# A nanobody against Chloroflexota 4a-hydroxytetrahydrobiopterin dehydratase

The starting design was a 125-residue nanobody (VHH) that sat against a helix and an adjoining strand of its target, 4a-hydroxytetrahydrobiopterin dehydratase from Chloroflexota. All structures and binding outcomes here were computed, and none was measured.

Target sequence: MEELANQKCVACDRGAPKADDGLIHQFLQTSDDWDLVKEDDIPKLMRIYKFNNFKSALEFSNLIGDMAEEEGHHPLIITEWGKVTIKWWTHKIKNLHLNDLIAAAKTENLYINVSQ

Starting nanobody: QVQLVESGGGVVQPGRSLRLSCAASGSIDKVLFMGWYRQAPGKQRELVASINIEDGSINYADSVKGRFTISRDNSKNTMYLQMNSLKPEDTAVYYCYALMERRISPSVEIFYLYWGQGTQVTVSS

A model of the two together, with the target as the first chain:
Amino acid sequence: MEELANQKCVACDRGAPKADDGLIHQFLQTSDDWDLVKEDDIPKLMRIYKFNNFKSALEFSNLIGDMAEEEGHHPLIITEWGKVTIKWWTHKIKNLHLNDLIAAAKTENLYINVSQ
Amino acid sequence: QVQLVESGGGVVQPGRSLRLSCAASGSIDKVLFMGWYRQAPGKQRELVASINIEDGSINYADSVKGRFTISRDNSKNTMYLQMNSLKPEDTAVYYCYALMERRISPSVEIFYLYWGQGTQVTVSS
């Protein structure tokens, strides 16, 4: 988790390799709150974050948005009253890329920092 | 409910071999990967070896390549880890794991990791 969060996302083209399966499984092993899902045959890393109101949820969503802009890699963010759902995957390859693991780890660190 | 049962752990001298077994039972979910993690005292669990059940491809951690061999029985959900040329740094609790797929709608699947209880491997003189 920490080692991934210290890395930078890289440019990804349509020929980029999918994320290593061992690294995906290691990420899931160290992060009980993240799920691996497949939607319409596209693997995605997903987590649901809970908050006390809409304002806090929106503020967290904006923090994720700022990080996504800095990294050049972008998630699906669903913001609801008291809840933010985050999904990371790489659209160009319709799969998980190392960037998605990096971004998920950075998302987790943002949450830890605002919940302290 | 899935059960993973490990066997074969023990105490051996450096340079010796052990063979671990892991049997999976009870699940109606599709098994996608099976493999082994290990955890030394005070360290995080780390991947040792895994098999992709669909295509048979195998992945090893660099620290065990050439010494450990993962395999499975074609007719069973049973998996083995042959550990040759054991070193003191291989001392750890070894956990069998399985990645399962569950279909929750026509277009959505969720993946789950399941763990065995662990078996101790100790390499010492």
């Amino acid at each position: 988790m920490e080692e991934l969060a210290n890395q930078k996302c890289v440019a990804c083209d349509r020929g980029a390799p999918k994320a290593d399966d061992g690294l995906i499984h290691q990420f899931l092993q160290t992060s009980d709150d993240w799920d691996l899902v497949k939607e319409d045959d596209i693997p995605k890393l997903m987590r649901i974050y809970k908050f006390n109101n809409f304002k806090s949820a929106l503020e967290f969503s904006n923090l994720i948005g700022d990080m996504a802009e800095e990294e050049g890699h972008h998630p699906l963010i669903i913001t609801e009253w008291g809840k933010v759902t985050i999904k990371w995957w790489t659209h160009k390859i319709k799969n998980l890329h190392l960037n998605d693991l990096i971004a998920a780890a950075k998302t987790e660190n943002l949450y830890i920092n605002v919940s302290q | 409910q899935v059960q993973l049962v490990e066997s074969g752990g023990g105490v051996v001298q450096p340079g010796r071999s052990l063979r671990l077994s892991c049997a999976a039972s009870g699940s109606i979910d599709k098994v996608l990967f099976m493999g082994w993690y290990r955890q030394a005292p005070g360290k995080q669990r780390e991947l040792v070896a895994s098999i992709n059940i669909e295509d048979g491809s195998i992945n090893y951690a660099d620290s065990v390549k050439g010494r450990f061999t993962i395999s499975r029985d074609n007719s069973k959900n049973t998996m083995y880890l042959q550990m040759n040329s054991l070193k003191p740094e291989d001392t750890a609790v070894y956990y069998c794991y399985a990645l399962m797929e569950r279909r929750i709608s026509p277009s959505v699947e969720i993946f789950y990791l399941y763990w065995g209880q662990g078996t101790q491997v100790t390499v010492s003189s």

Residues are numbered sequentially along each chain, without an antibody numbering scheme.

The nanobody's CDR3 ran alongside the strand, with S107, E109 and F111 forming backbone hydrogen bonds to target D40, K38 and L36, respectively. On the helix, binder F33, Y97 and L99 gathered around target H25, while binder L113 rested on target L28. The framework took part too, with Y37 meeting target Q26, and R45 and W115 touching target Q29.

## CDR3 at the helix and the strand

The first variant carried L113T, replacing the binder leucine that lay against target L28. Predicted binding was sharply reduced relative to the starting design, which remained the current lead. No reliable bound arrangement emerged, so the new contacts could not be read. Threonine is shorter and more polar than leucine, and probably covered this hydrophobic spot poorly.

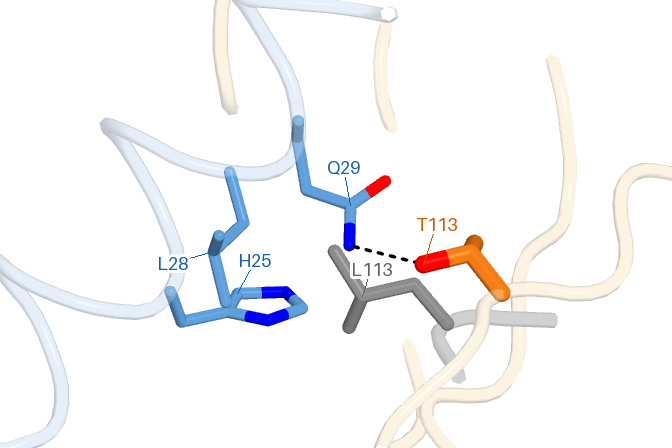
L113T beside target H25, L28 and Q29, with the old side chain in gray, the new one in orange and target residues in blue. In every panel, a dashed line is a polar contact in that particular model; the text goes by what most predictions agree on, which may be fewer bonds.

The next variant combined E109Y and L113F. Binder E109 had lain against target K38, near the like charge of target D41, and L113 had touched target L28. The pair was predicted to improve binding and became the current lead.

F113 reached across target H25, L28 and Q29, while Y109 kept the backbone bond and packing with K38. Elsewhere, binder E101 gained a salt bridge to target K38 and I110 met target D35, although Y37 and Y97 lost hydrogen bonds to the helix. Broader helix coverage and relief of charge repulsion were both plausible reasons, and their shares could not be separated.

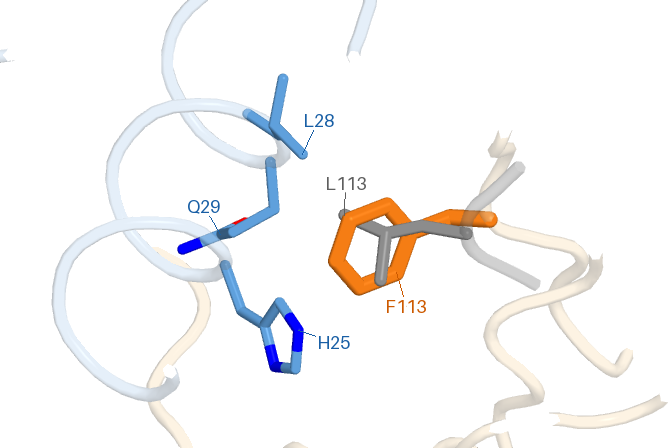
L113F with target H25, L28 and Q29.

V108T and I110K altered the binder valine beside target E39 and the isoleucine against target D35 and V37. Predicted binding was essentially unchanged, and the current lead stayed. Both new side chains kept those contacts, and K110 added a salt bridge to D35, while binder R45 lost a backbone hydrogen bond with target Q29. Surface salt bridges often yield little because water already solvates both charges, which may have applied here.

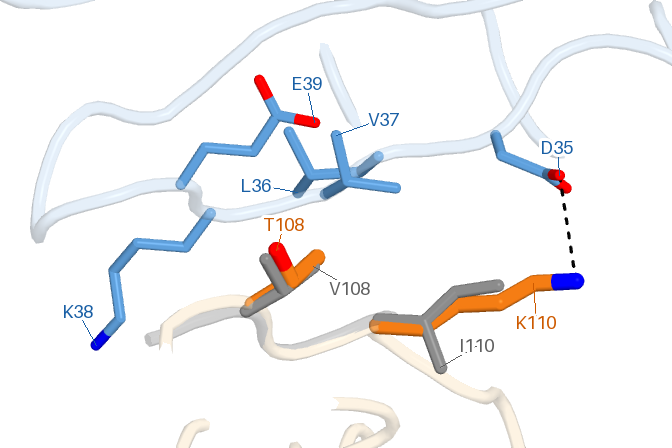
I110K and V108T along target D35 through E39.

M100V and R103P changed two CDR3 residues that had no persistent contact with the target. Together they were expected to hurt binding, and the variant was dropped. Neither replacement engaged the target, but binder F113 lost its contact with target Q29, and R45 went from hydrogen bonding with Q29 to simply touching it. Proline and the branched valine both restrict the backbone, so the loop's shape may have suffered.

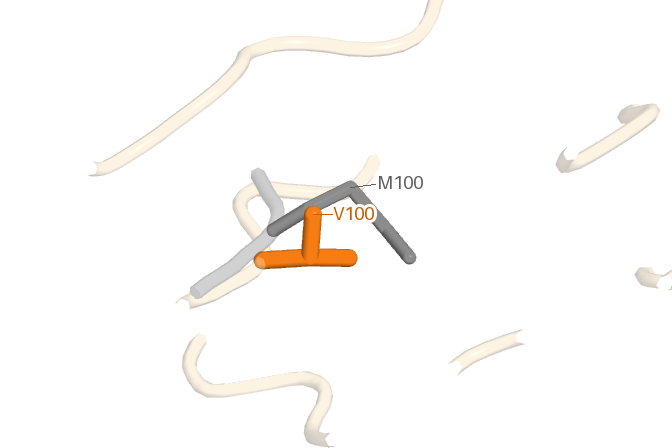
M100V, with no target residue near enough to be drawn.

Another variant brought together D29S, S107G, V108T and F111Y. Binder D29 in CDR1 had no lasting partner, S107 bonded to the backbone of target D40, V108 touched E39, and F111 lay over L36, V37 and K38. The set was predicted to impair binding and was not kept.

The backbone bonds survived, but T108 only grazed target K38 and E39, Y111 lost target V37, and F113 lost target Q29. This suggested a more loosely seated CDR3, though no single change could be blamed.

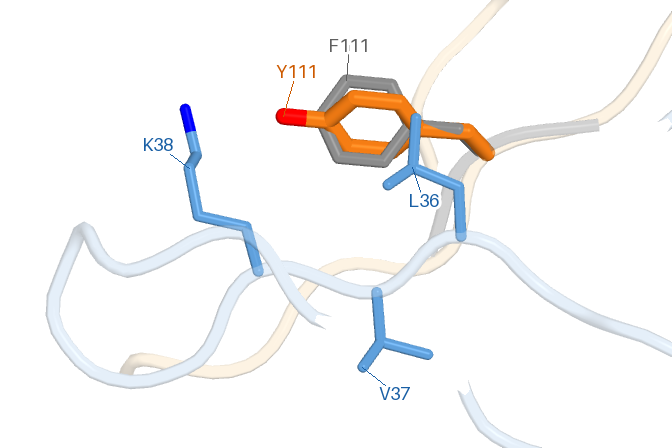
F111Y, one of the combined changes, with target L36, V37 and K38.

F111Y was then made alone, adding a hydroxyl to the ring that covered target L36, V37 and K38. It left predicted binding about the same and was not adopted. Tyrosine preserved that packing and the backbone bond to L36. The site appeared to accept either ring, so this change by itself did not account for the preceding loss.

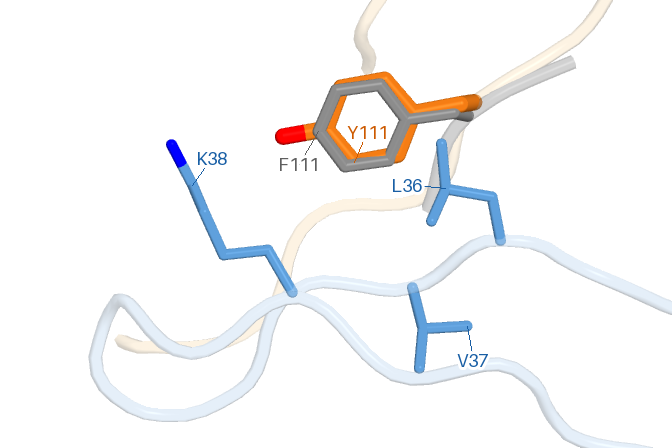
F111Y against target L36, V37 and K38.

## CDR1 and the helix face

L32A shortened a CDR1 side chain that made no regular contact with the target. Predicted binding improved, and this variant became the current lead. A32 made no such contact either, but the framework contacts shifted. Binder Y37 gained a hydrogen bond to the backbone of target H25, and R45 moved its backbone hydrogen bond from target Q29 to Q26 while resting against Q29. The smaller residue may have indirectly let the nanobody settle better on the helix.

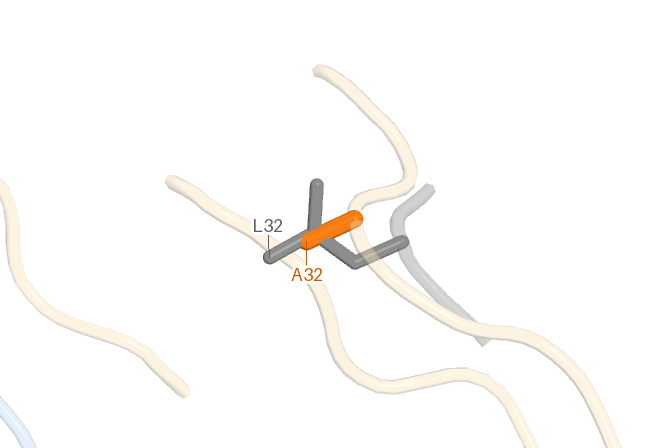
L32A, with no target residue within drawing range.

F113T replaced the binder ring that spanned target H25, L28 and Q29. The change was expected to hurt binding severely, so phenylalanine stayed. T113 held no stable contact with the target, and a new hydrogen bond from binder S107 to target D40 did not compensate. Threonine had now fared badly in place of both leucine and phenylalanine, pointing to a need for hydrophobic bulk here.

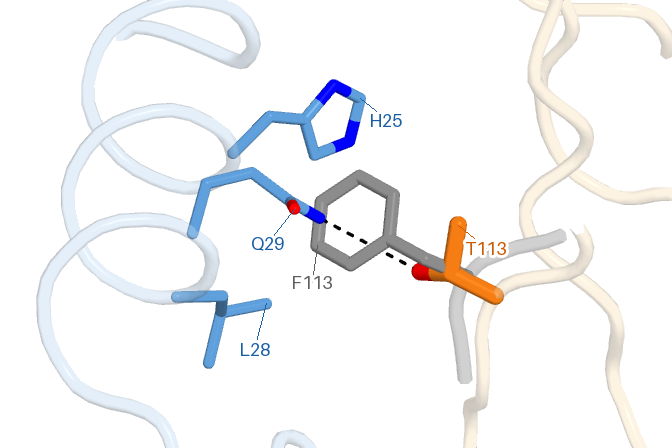
F113T opposite target H25, L28 and Q29.

## The CDR3 strand pairing and CDR2

R102V was combined with V108T, I110K and F111Y. Binder R102 had no consistent target contact, V108 touched target E39, I110 met D35 and V37, and F111 covered L36 through K38. This combination was predicted to improve binding, and all four changes entered the current lead.

V102 remained without a partner, T108 stayed on E39, and K110 kept its packing while forming the salt bridge to D35. Y111 held L36 and V37 but no longer touched K38. The three strand-facing changes had been neutral in smaller variants, but that was before L32A, and R102V was never tested alone. The gain could therefore have come from an indirect effect of V102 or from the changes acting together.

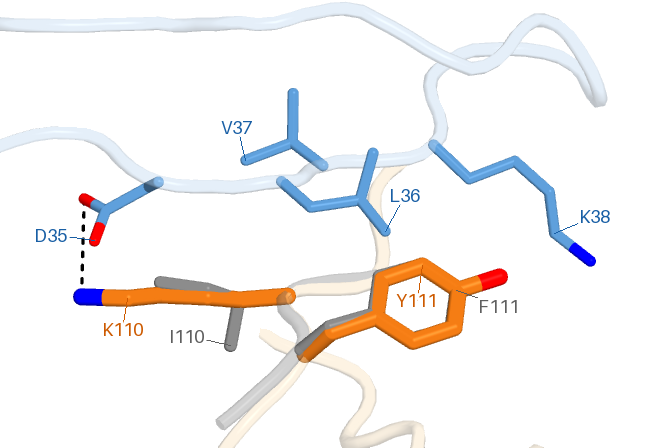
F111Y and I110K with target D35, L36, V37 and K38.

M100V and S107G replaced a binder methionine with no settled target contact and the serine paired with the backbone of target D40. There was no appreciable change in predicted binding, and the current lead was retained. V100 gained no partner, and G107 kept the D40 bond, which needs no side chain. Tolerance of M100V here cast suspicion on R103P for the earlier loss, although the surrounding sequence differed.

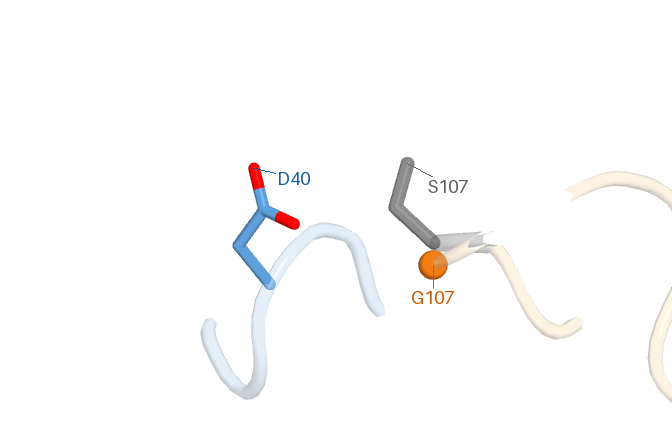
S107G next to target D40.

In CDR2, I58T put a polar residue in place of an isoleucine that did not steadily touch the target. Predicted binding stayed level, and the change was not carried forward. T58 also stayed out of the interface, which probably explained the tolerance, although binder R45 lost its packing against target Q29.

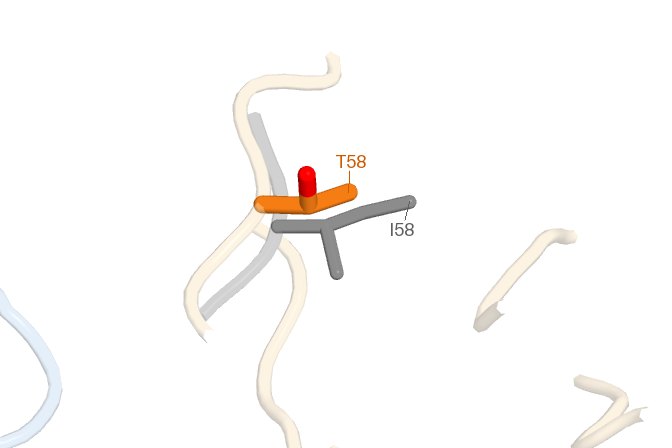
I58T, with no target residue close enough to show.

T108F and Y111W enlarged the binder residues that touched target E39 and target L36 and V37, respectively. Predicted binding was reduced, and the pair was discarded. Both new side chains touched more of the target, with F108 adding V37 and M46, and W111 adding K38 while keeping the L36 backbone bond. The contacts did not explain the loss, though two larger rings may have fitted awkwardly along the strand.

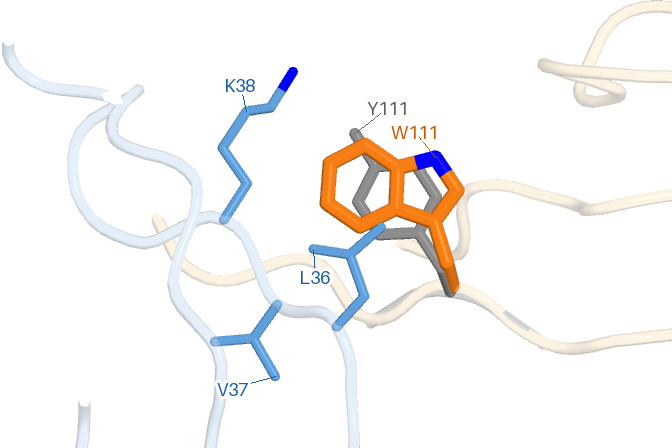
Y111W beside target L36, V37 and K38.

S107T and Y111R changed the binder serine bonded to target D40 and the tyrosine lying on target L36 and V37. The variant was predicted to impair binding greatly and was rejected. The nanobody could not be placed on the target with confidence. A flexible, charged arginine was probably a poor substitute for a ring on this hydrophobic patch, especially near the positive target K38, but a contribution from T107 could not be excluded.

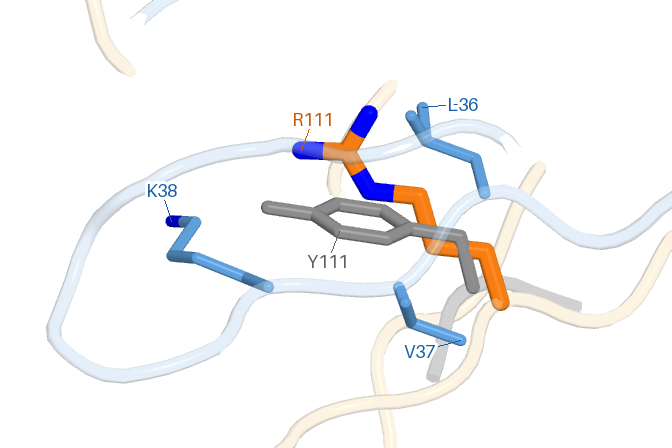
Y111R with target L36, V37 and K38.

S50N and T108V altered a CDR2 serine that only brushed target H25 and the CDR3 threonine against target E39. These changes were expected to hurt binding, so the current lead stood. N50 formed a hydrogen bond to H25 and V108 still touched E39, but binder N59 lost its hydrogen bond to target D20. That exchange of bonds may have been unfavorable, although the return to valine could also have mattered.

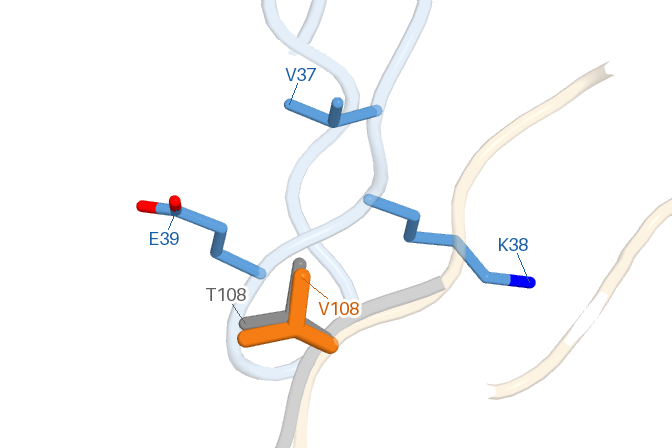
T108V near target V37, K38 and E39.

S107G on its own removed the side chain of the binder residue paired with target D40. Predicted binding was effectively unchanged, and serine was kept. Glycine again made the backbone bond, supporting the view that this position worked mainly through its main chain.

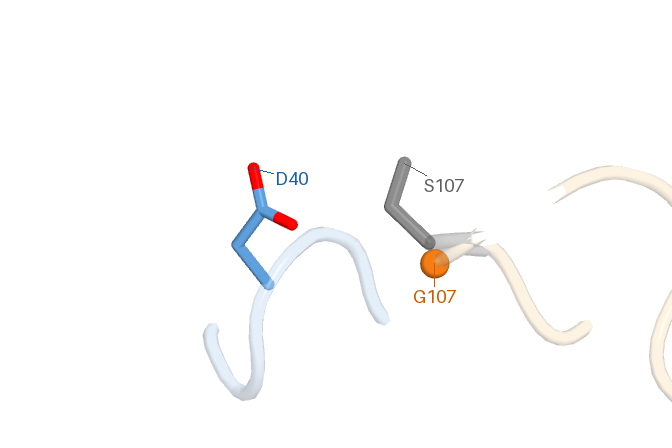
S107G with target D40.

## The whole interface

The best design carried L32A, R102V, V108T, E109Y, I110K, F111Y and L113F. Its predicted binding was greatly improved over the start, and its interface was modelled with confidence.

Final nanobody: QVQLVESGGGVVQPGRSLRLSCAASGSIDKVAFMGWYRQAPGKQRELVASINIEDGSINYADSVKGRFTISRDNSKNTMYLQMNSLKPEDTAVYYCYALMEVRISPSTYKYYFYWGQGTQVTVSS

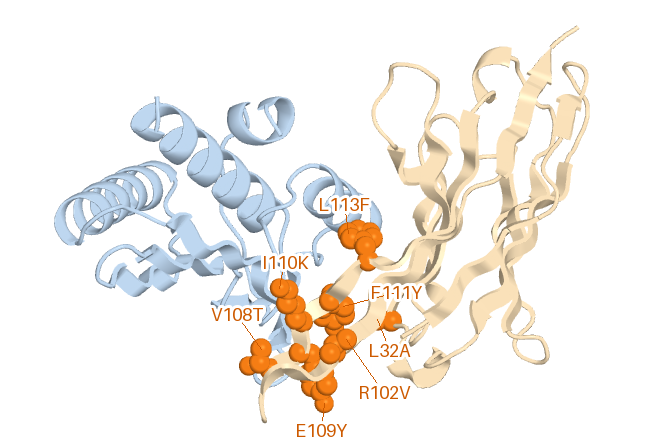
The final complex, with the target in pale blue, the binder in pale orange and side chains that differ from the start as orange spheres.

The predictions favored a binder that held both the strand and the helix. Along the strand, binder positions 107, 109 and 111 supplied backbone bonds to target D40, K38 and L36. Serine or glycine served at 107, and phenylalanine or tyrosine at 111. The best design also had an uncharged tyrosine at 109, threonine at 108, and salt bridges from E101 to target K38 and from K110 to target D35, though none was shown to help alone.

On the helix, the clearest preference was for a large hydrophobic residue at binder 113, over target L28. Binder F33, Y37, Y97 and L99 surrounded target H25, R45 and W115 met target Q29, and alanine was favored over leucine at binder 32.

The predictions argued most directly against threonine at 113. Less certainly, since each came with another change, they disfavored arginine at 111, bulkier rings at 108 and 111 together, proline at 103 and asparagine at 50.